# Substitutions in a nanobody against Ran-binding protein 1

A threonine ended the chain of the target, a putative eukaryotic Ran-binding protein 1, and four side chains of the starting nanobody gathered around it. All structures and binding outcomes here were computed, and none was tested by experiment.

Target sequence: MADGKAENELMEIEEIAVSDGGAARFAPVEVKSGEEKYNIVWEETGKLLRFDEGENAWKERGQGMAKILQKKEDSGVYMFVFRREGVGKLAAQHYLLRGMTIKVHPQSEKALLWTAFKDYSDDEEGFPERFVLRFASKELADSGLKAFNDALSKTTT

Starting nanobody: QVQLQESGGGLVQAGGSLRLSCAASGTLDNFILIGWYRQAPGKEREFVAAIVSGYMTNYADSVKGRFTISRDNAKNTVYLQMNSLKPEDTAVYYCAVVYVSSGDGELYTYWGQGTQVTVSS

Residues were numbered sequentially along each chain, not by an antibody scheme. Every substitution was in the nanobody, and each mutant was built from and compared with the best design so far.

## Serine in place of Leu107

Leu107, in CDR3, packed against the target's Val77 and Tyr95. With serine in place, the binder was predicted to underperform the starting design by a wide margin. No reliable pose emerged. Serine was probably too small and polar to cover this hydrophobic patch, and leucine stayed.

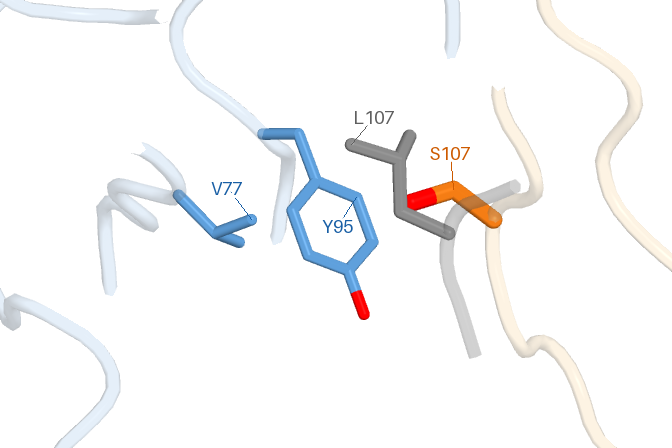
Serine in place of Leu107, overlaid on the earlier pose by Val77 and Tyr95, with the old side chain gray, the new one orange and target residues blue. Here and below, any dashes link polar atoms that lie close in one sampled model; the text goes by what most predictions agree on, which may be fewer bonds.

## Serine in place of Val100, threonine in place of Leu107

These CDR3 residues shared the target's Tyr95, with Val100 also touching Tyr120 and Leu107 touching Val77. The predicted result was a large setback, with no dependable placement of the binder. Both substitutions removed nonpolar surface, so either could have been responsible, and neither was kept.

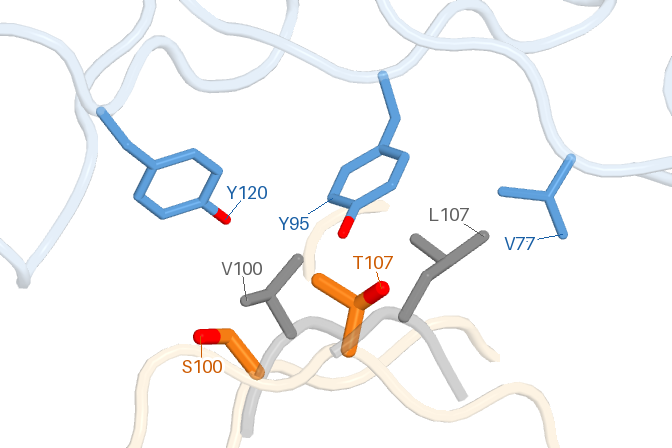
Ser100 and Thr107 overlaid on the earlier pose, with target Val77, Tyr95 and Tyr120.

## Threonine in place of Asn58, aspartate in place of Glu106

Asn58 in CDR2 hydrogen-bonded to the backbone of the target's Gly99, while Glu106 in CDR3 formed salt bridges with its Lys37 and Lys71. Predicted affinity increased, and both substitutions were carried forward.

The new residues preserved those interactions, and the binder's Leu33 gained packing on target Leu97. Less flexible side chains may have made the same bonds more cheaply, though their contributions were not separated.

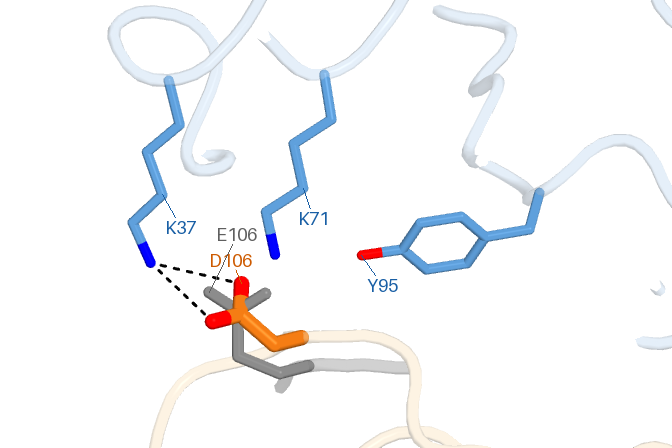
Aspartate in place of Glu106, with target Lys37, Lys71 and Tyr95.

## Isoleucine in place of Val52, histidine in place of Ser53, asparagine in place of Asp104, phenylalanine in place of Leu107

In CDR2, Val52 rested on the target's Phe117 and Ser53 on its Lys118. Asp104 grazed target Lys37, and Leu107 supplemented its packing with a backbone hydrogen bond to Tyr95. Modelled binding went down sharply, and the set was dropped. The pose was uncertain. Three side chains had grown, so crowding was plausible but could not be traced to any one.

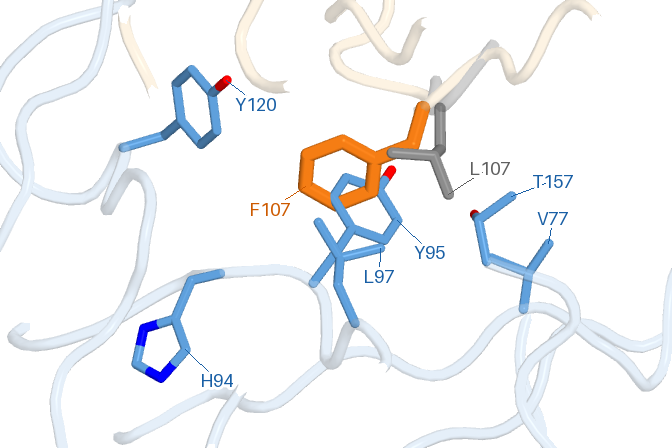
Phenylalanine in place of Leu107, overlaid on the earlier pose near target Val77, Tyr95 and Leu97.

## Leucine in place of Thr109

Thr109 in CDR3 lay against the target's terminal Thr157. With leucine there, the binder was predicted to fall far short of the best design so far, and it found no convincing pose. A larger side chain without a hydroxyl may have fitted poorly beside the polar chain end. Threonine stayed.

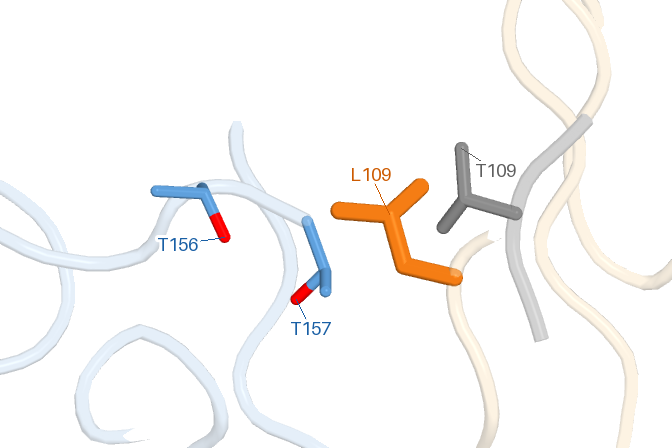
Leucine in place of Thr109, with target Thr156 and Thr157.

## Serine in place of Asn30, arginine in place of Leu33, isoleucine in place of Val98, arginine in place of Leu107

In CDR1, Asn30 brushed the target's Lys118 and Glu125, and Leu33 packed on its Leu97 and Phe117. In CDR3, Val98 touched target Leu97 and Thr157, and Leu107 covered Val77 and Tyr95. The prediction was a severe setback, without a trustworthy pose, and nothing was kept. Two charges on hydrophobic surfaces were a likely burden, though neither was tested alone.

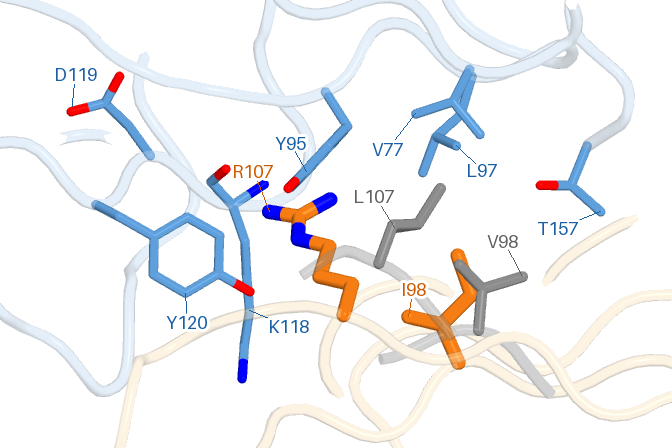
Arg107 and Ile98 overlaid on the earlier pose, with target Val77, Tyr95, Leu97 and Thr157.

## Tyrosine in place of Gly105

Gly105 in CDR3 hydrogen-bonded through its backbone to the target's Tyr95. Computed affinity was maintained with tyrosine. The bond survived and the ring added no contact, suggesting that it pointed away from the target. Glycine was retained.

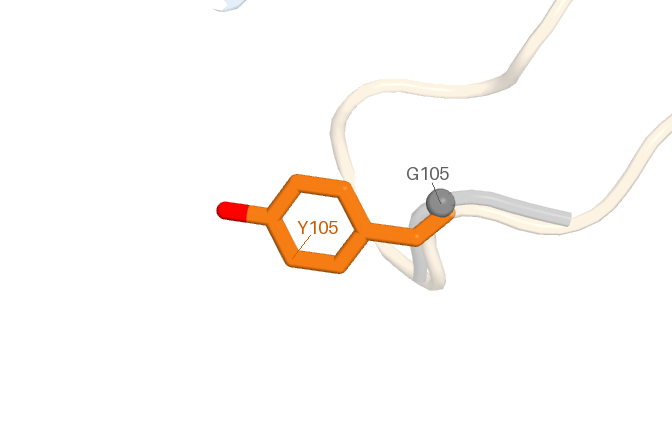
Tyrosine in place of Gly105, with no target residue near enough to draw.

## Asparagine in place of Ser53, glutamate in place of Asp104, serine in place of Gly105 and of Thr109

Ser53 touched the target's Lys118, Asp104 skimmed Lys37, Gly105 bonded to Tyr95, and Thr109 met Thr157. Predicted binding dropped steeply, and the mutant was discarded. With no credible pose, the contacts could not explain why four modest substitutions cost so much.

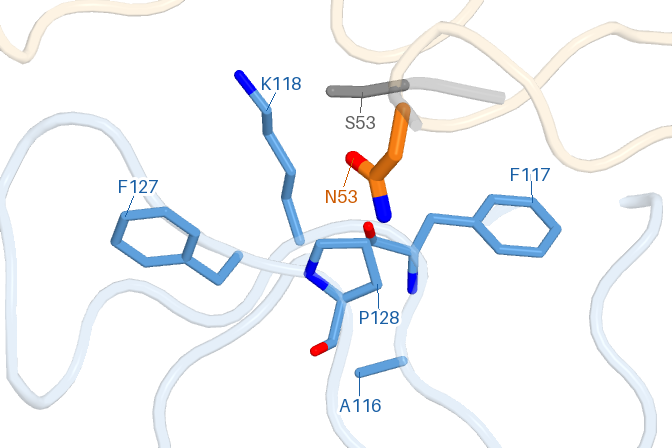
Asparagine in place of Ser53, overlaid on the earlier pose near target Phe117, Lys118 and Pro128.

## Methionine in place of Asp106, aspartate in place of Thr109

Asp106 paired with the target's Lys37 and Lys71, and Thr109 packed on its Thr157. This mutant was expected to bind far less well than the best design so far, and was set aside. Its position on the target was unresolved. Methionine could not form salt bridges, and aspartate may have been repelled by the target's terminal carboxylate.

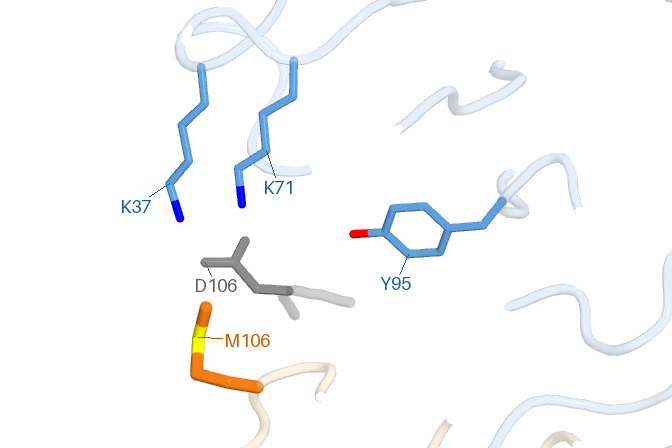
Methionine in place of Asp106, overlaid on the earlier pose with target Lys37, Lys71 and Tyr95.

## Threonine in place of Val52

Val52 packed on the target's Phe117. The substitution was a predicted improvement and was carried forward.

Threonine, similar in shape, kept that contact. The binder's Met56 gained packing on target Thr115, while its Leu33 lost Leu97. Exchanging a methyl for a hydroxyl may have let CDR2 settle differently.

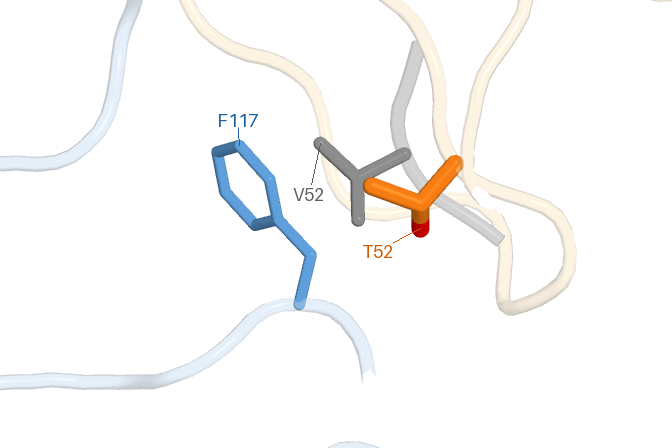
Threonine in place of Val52, beside target Phe117.

## Asparagine in place of Met56

Met56 in CDR2 lay across the target's Thr115 and Phe117. Predicted affinity decreased with asparagine, which made no lasting contact. Methionine's reach and nonpolar surface probably mattered, and it stayed.

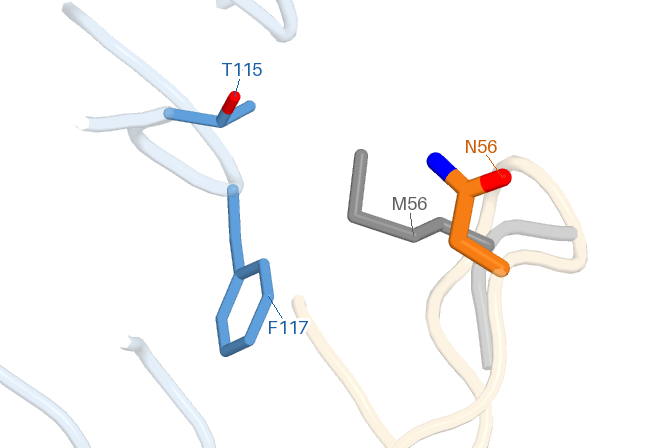
Asparagine in place of Met56, with target Thr115 and Phe117.

## Arginine in place of Gly105

Gly105 still offered only its backbone bond to the target's Tyr95. Modelled binding stayed put with arginine. The bond persisted and the side chain reached target Glu9, but without a salt bridge, and apparently to little benefit. It was not adopted here.

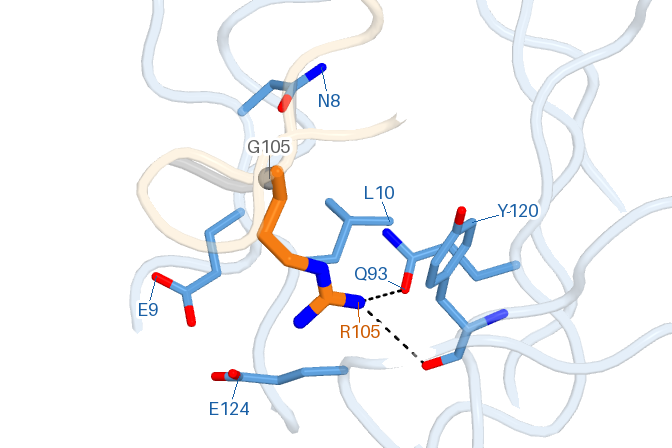
Arginine in place of Gly105, near target Glu9, Tyr120 and Glu124.

## Isoleucine in place of Phe31

Phe31 in CDR1 made a backbone hydrogen bond to the target's Lys118. With isoleucine, the binder was predicted to roughly match the best design so far, which remained unchanged. The bond persisted, presumably because it did not depend on the side chain.

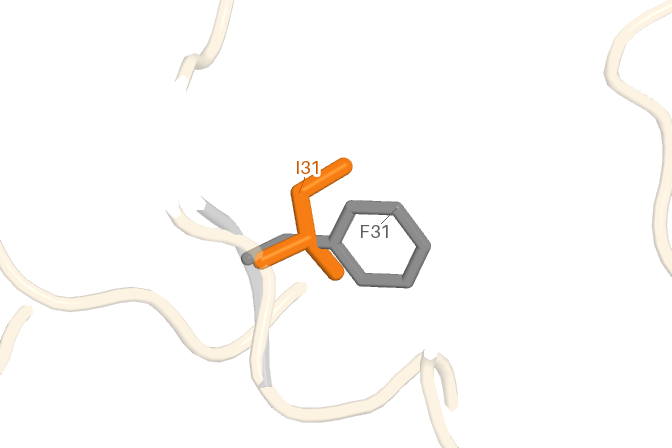
Isoleucine in place of Phe31, with no target residue within drawing distance.

## Isoleucine in place of Phe31, tyrosine in place of Leu33, threonine in place of Asp104, arginine in place of Gly105

Phe31 and Gly105 bonded through their backbones to the target's Lys118 and Tyr95, respectively. Leu33 packed on its Phe117, and Asp104 only grazed Lys37. The combination was a computed improvement, and all four were carried forward.

Ile31 and Arg105 kept their backbone bonds. Tyr33 spanned target Leu97 and Phe117 and hydrogen-bonded to the Thr157 backbone, while Thr104 met Asn8. Arg105 packed on target Glu9, Tyr120 and Glu124, also bonding to the Glu124 backbone. The binder's Tyr37 gained contact with target Arg98, and its Leu107 regained a backbone bond to Tyr95.

Ile31 and Arg105 had each been neutral alone, so the gain probably involved Tyr33, Thr104 or cooperation within the set.

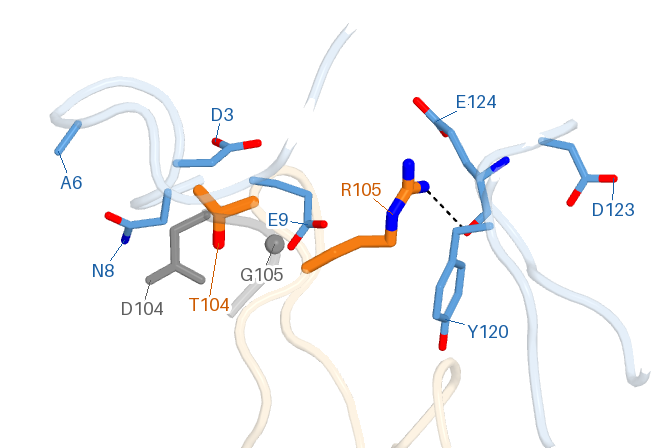
Arg105 and Thr104, near target Asn8, Glu9, Tyr120 and Glu124.

## Arginine in place of Thr104, asparagine in place of Arg105

Thr104 touched the target's Asn8, and Arg105 engaged its Glu9, Tyr95, Tyr120 and Glu124. Predicted affinity decreased, and the pair was dropped.

Arg104 reached target Glu7, Tyr120 and Glu124, bonding to the Tyr120 backbone. However, Asn105 made only glancing contacts, and both it and Leu107 lacked the backbone bond to target Tyr95. Moving the arginine seemed to loosen CDR3 from that strand.

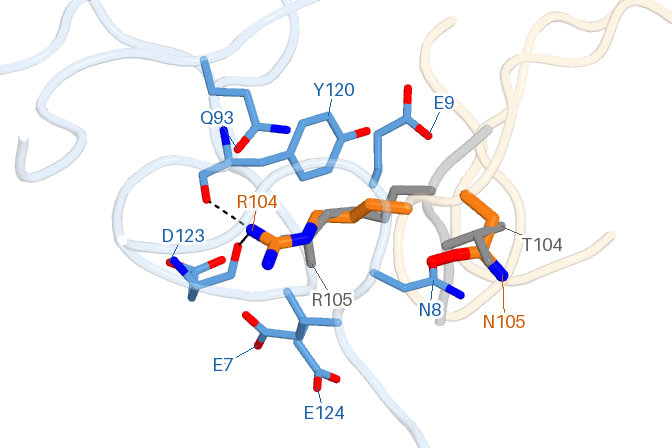
Arg104 and Asn105, near target Glu7, Asn8, Tyr120 and Glu124.

## Leucine in place of Tyr33 and of Gly103

Tyr33 linked the target's Leu97, Phe117 and Thr157, while Gly103 in CDR3 brushed its Glu9. Modelled binding went down, and neither substitution was kept.

Leu33 held only Phe117, and Leu103 found no stable partner. The binder's Tyr37 lost target Arg98, although its Arg105 gained a hydrogen bond to Gln93. Either tyrosine's reach or glycine's flexibility may have been missed.

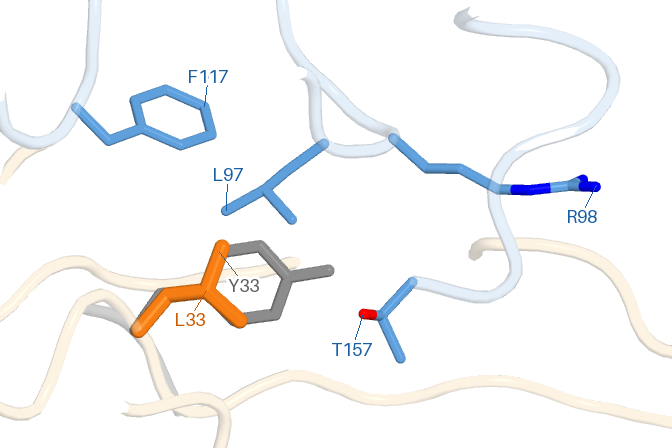
Leucine in place of Tyr33, with target Leu97, Arg98, Phe117 and Thr157.

## Phenylalanine in place of Ile31, leucine in place of Tyr33, lysine in place of Tyr99 and of Ser102

Ile31 bonded to the target's Lys118, and Tyr33 joined its Leu97, Phe117 and Thr157. The binder's Tyr99 and Ser102, in CDR3, had no consistent partners. The mutant was predicted to underperform the best design so far and was not kept.

Phe31 preserved the backbone bond, neither lysine engaged the target, and Arg105 gained a bond to the target's Tyr120 backbone. Leu33 packed on Leu97 and Phe117 but lost the Thr157 bond, which suggested a role for tyrosine's hydroxyl without isolating it.

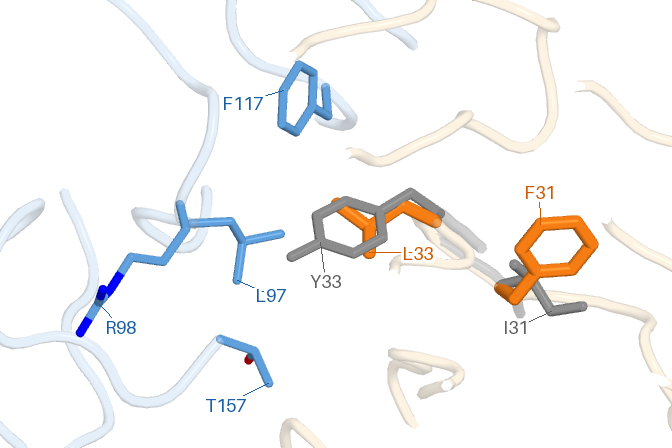
Leu33 and Phe31, with target Leu97, Arg98, Phe117 and Thr157.

## The design and its interface

The best design overall carried Ile31, Tyr33, Thr52, Thr58, Thr104, Arg105 and Asp106. It was predicted to bind far better than the starting nanobody, with a confidently modelled interface.

Final nanobody: QVQLQESGGGLVQAGGSLRLSCAASGTLDNIIYIGWYRQAPGKEREFVAAITSGYMTTYADSVKGRFTISRDNAKNTVYLQMNSLKPEDTAVYYCAVVYVSSGTRDLYTYWGQGTQVTVSS

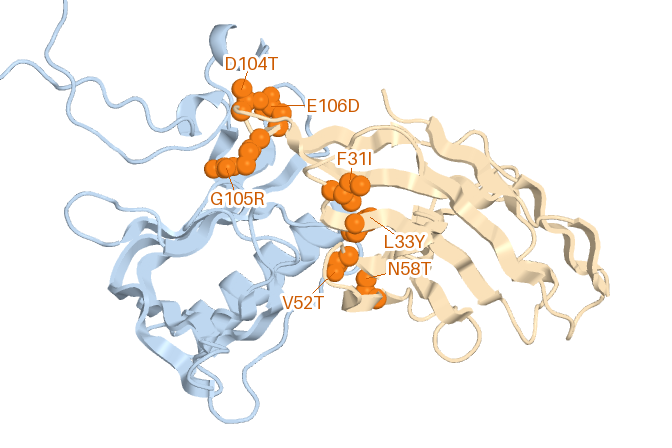
The whole final complex, with the target pale blue, the binder pale orange and side chains that differ from the start as orange spheres.

The predictions favored nonpolar cover for the target's Val77, Tyr95, Leu97 and Phe117, supplied by the binder's Ile32, Tyr33, Met56, Val98, Val100 and Leu107. Around the target's Thr157 they favored a compact threonine at binder position 109 and, less certainly, a tyrosine at 33, alongside framework Tyr37 and Trp111.

The preferred designs also had threonines at 52 and 58, facing target Phe117 and Gly99, an acid at 106 for target Lys71, and CDR3 backbone bonds to Tyr95. Binder positions 31 and 105 tolerated different side chains, with Arg105 making its fullest contacts in combination with other substitutions.

The predictions argued against shortening Met56 to a polar residue, and against replacing Leu107 or Thr109. Every mutant that altered either of those two lost a reliable pose, although only Ser107 and Leu109 were examined alone.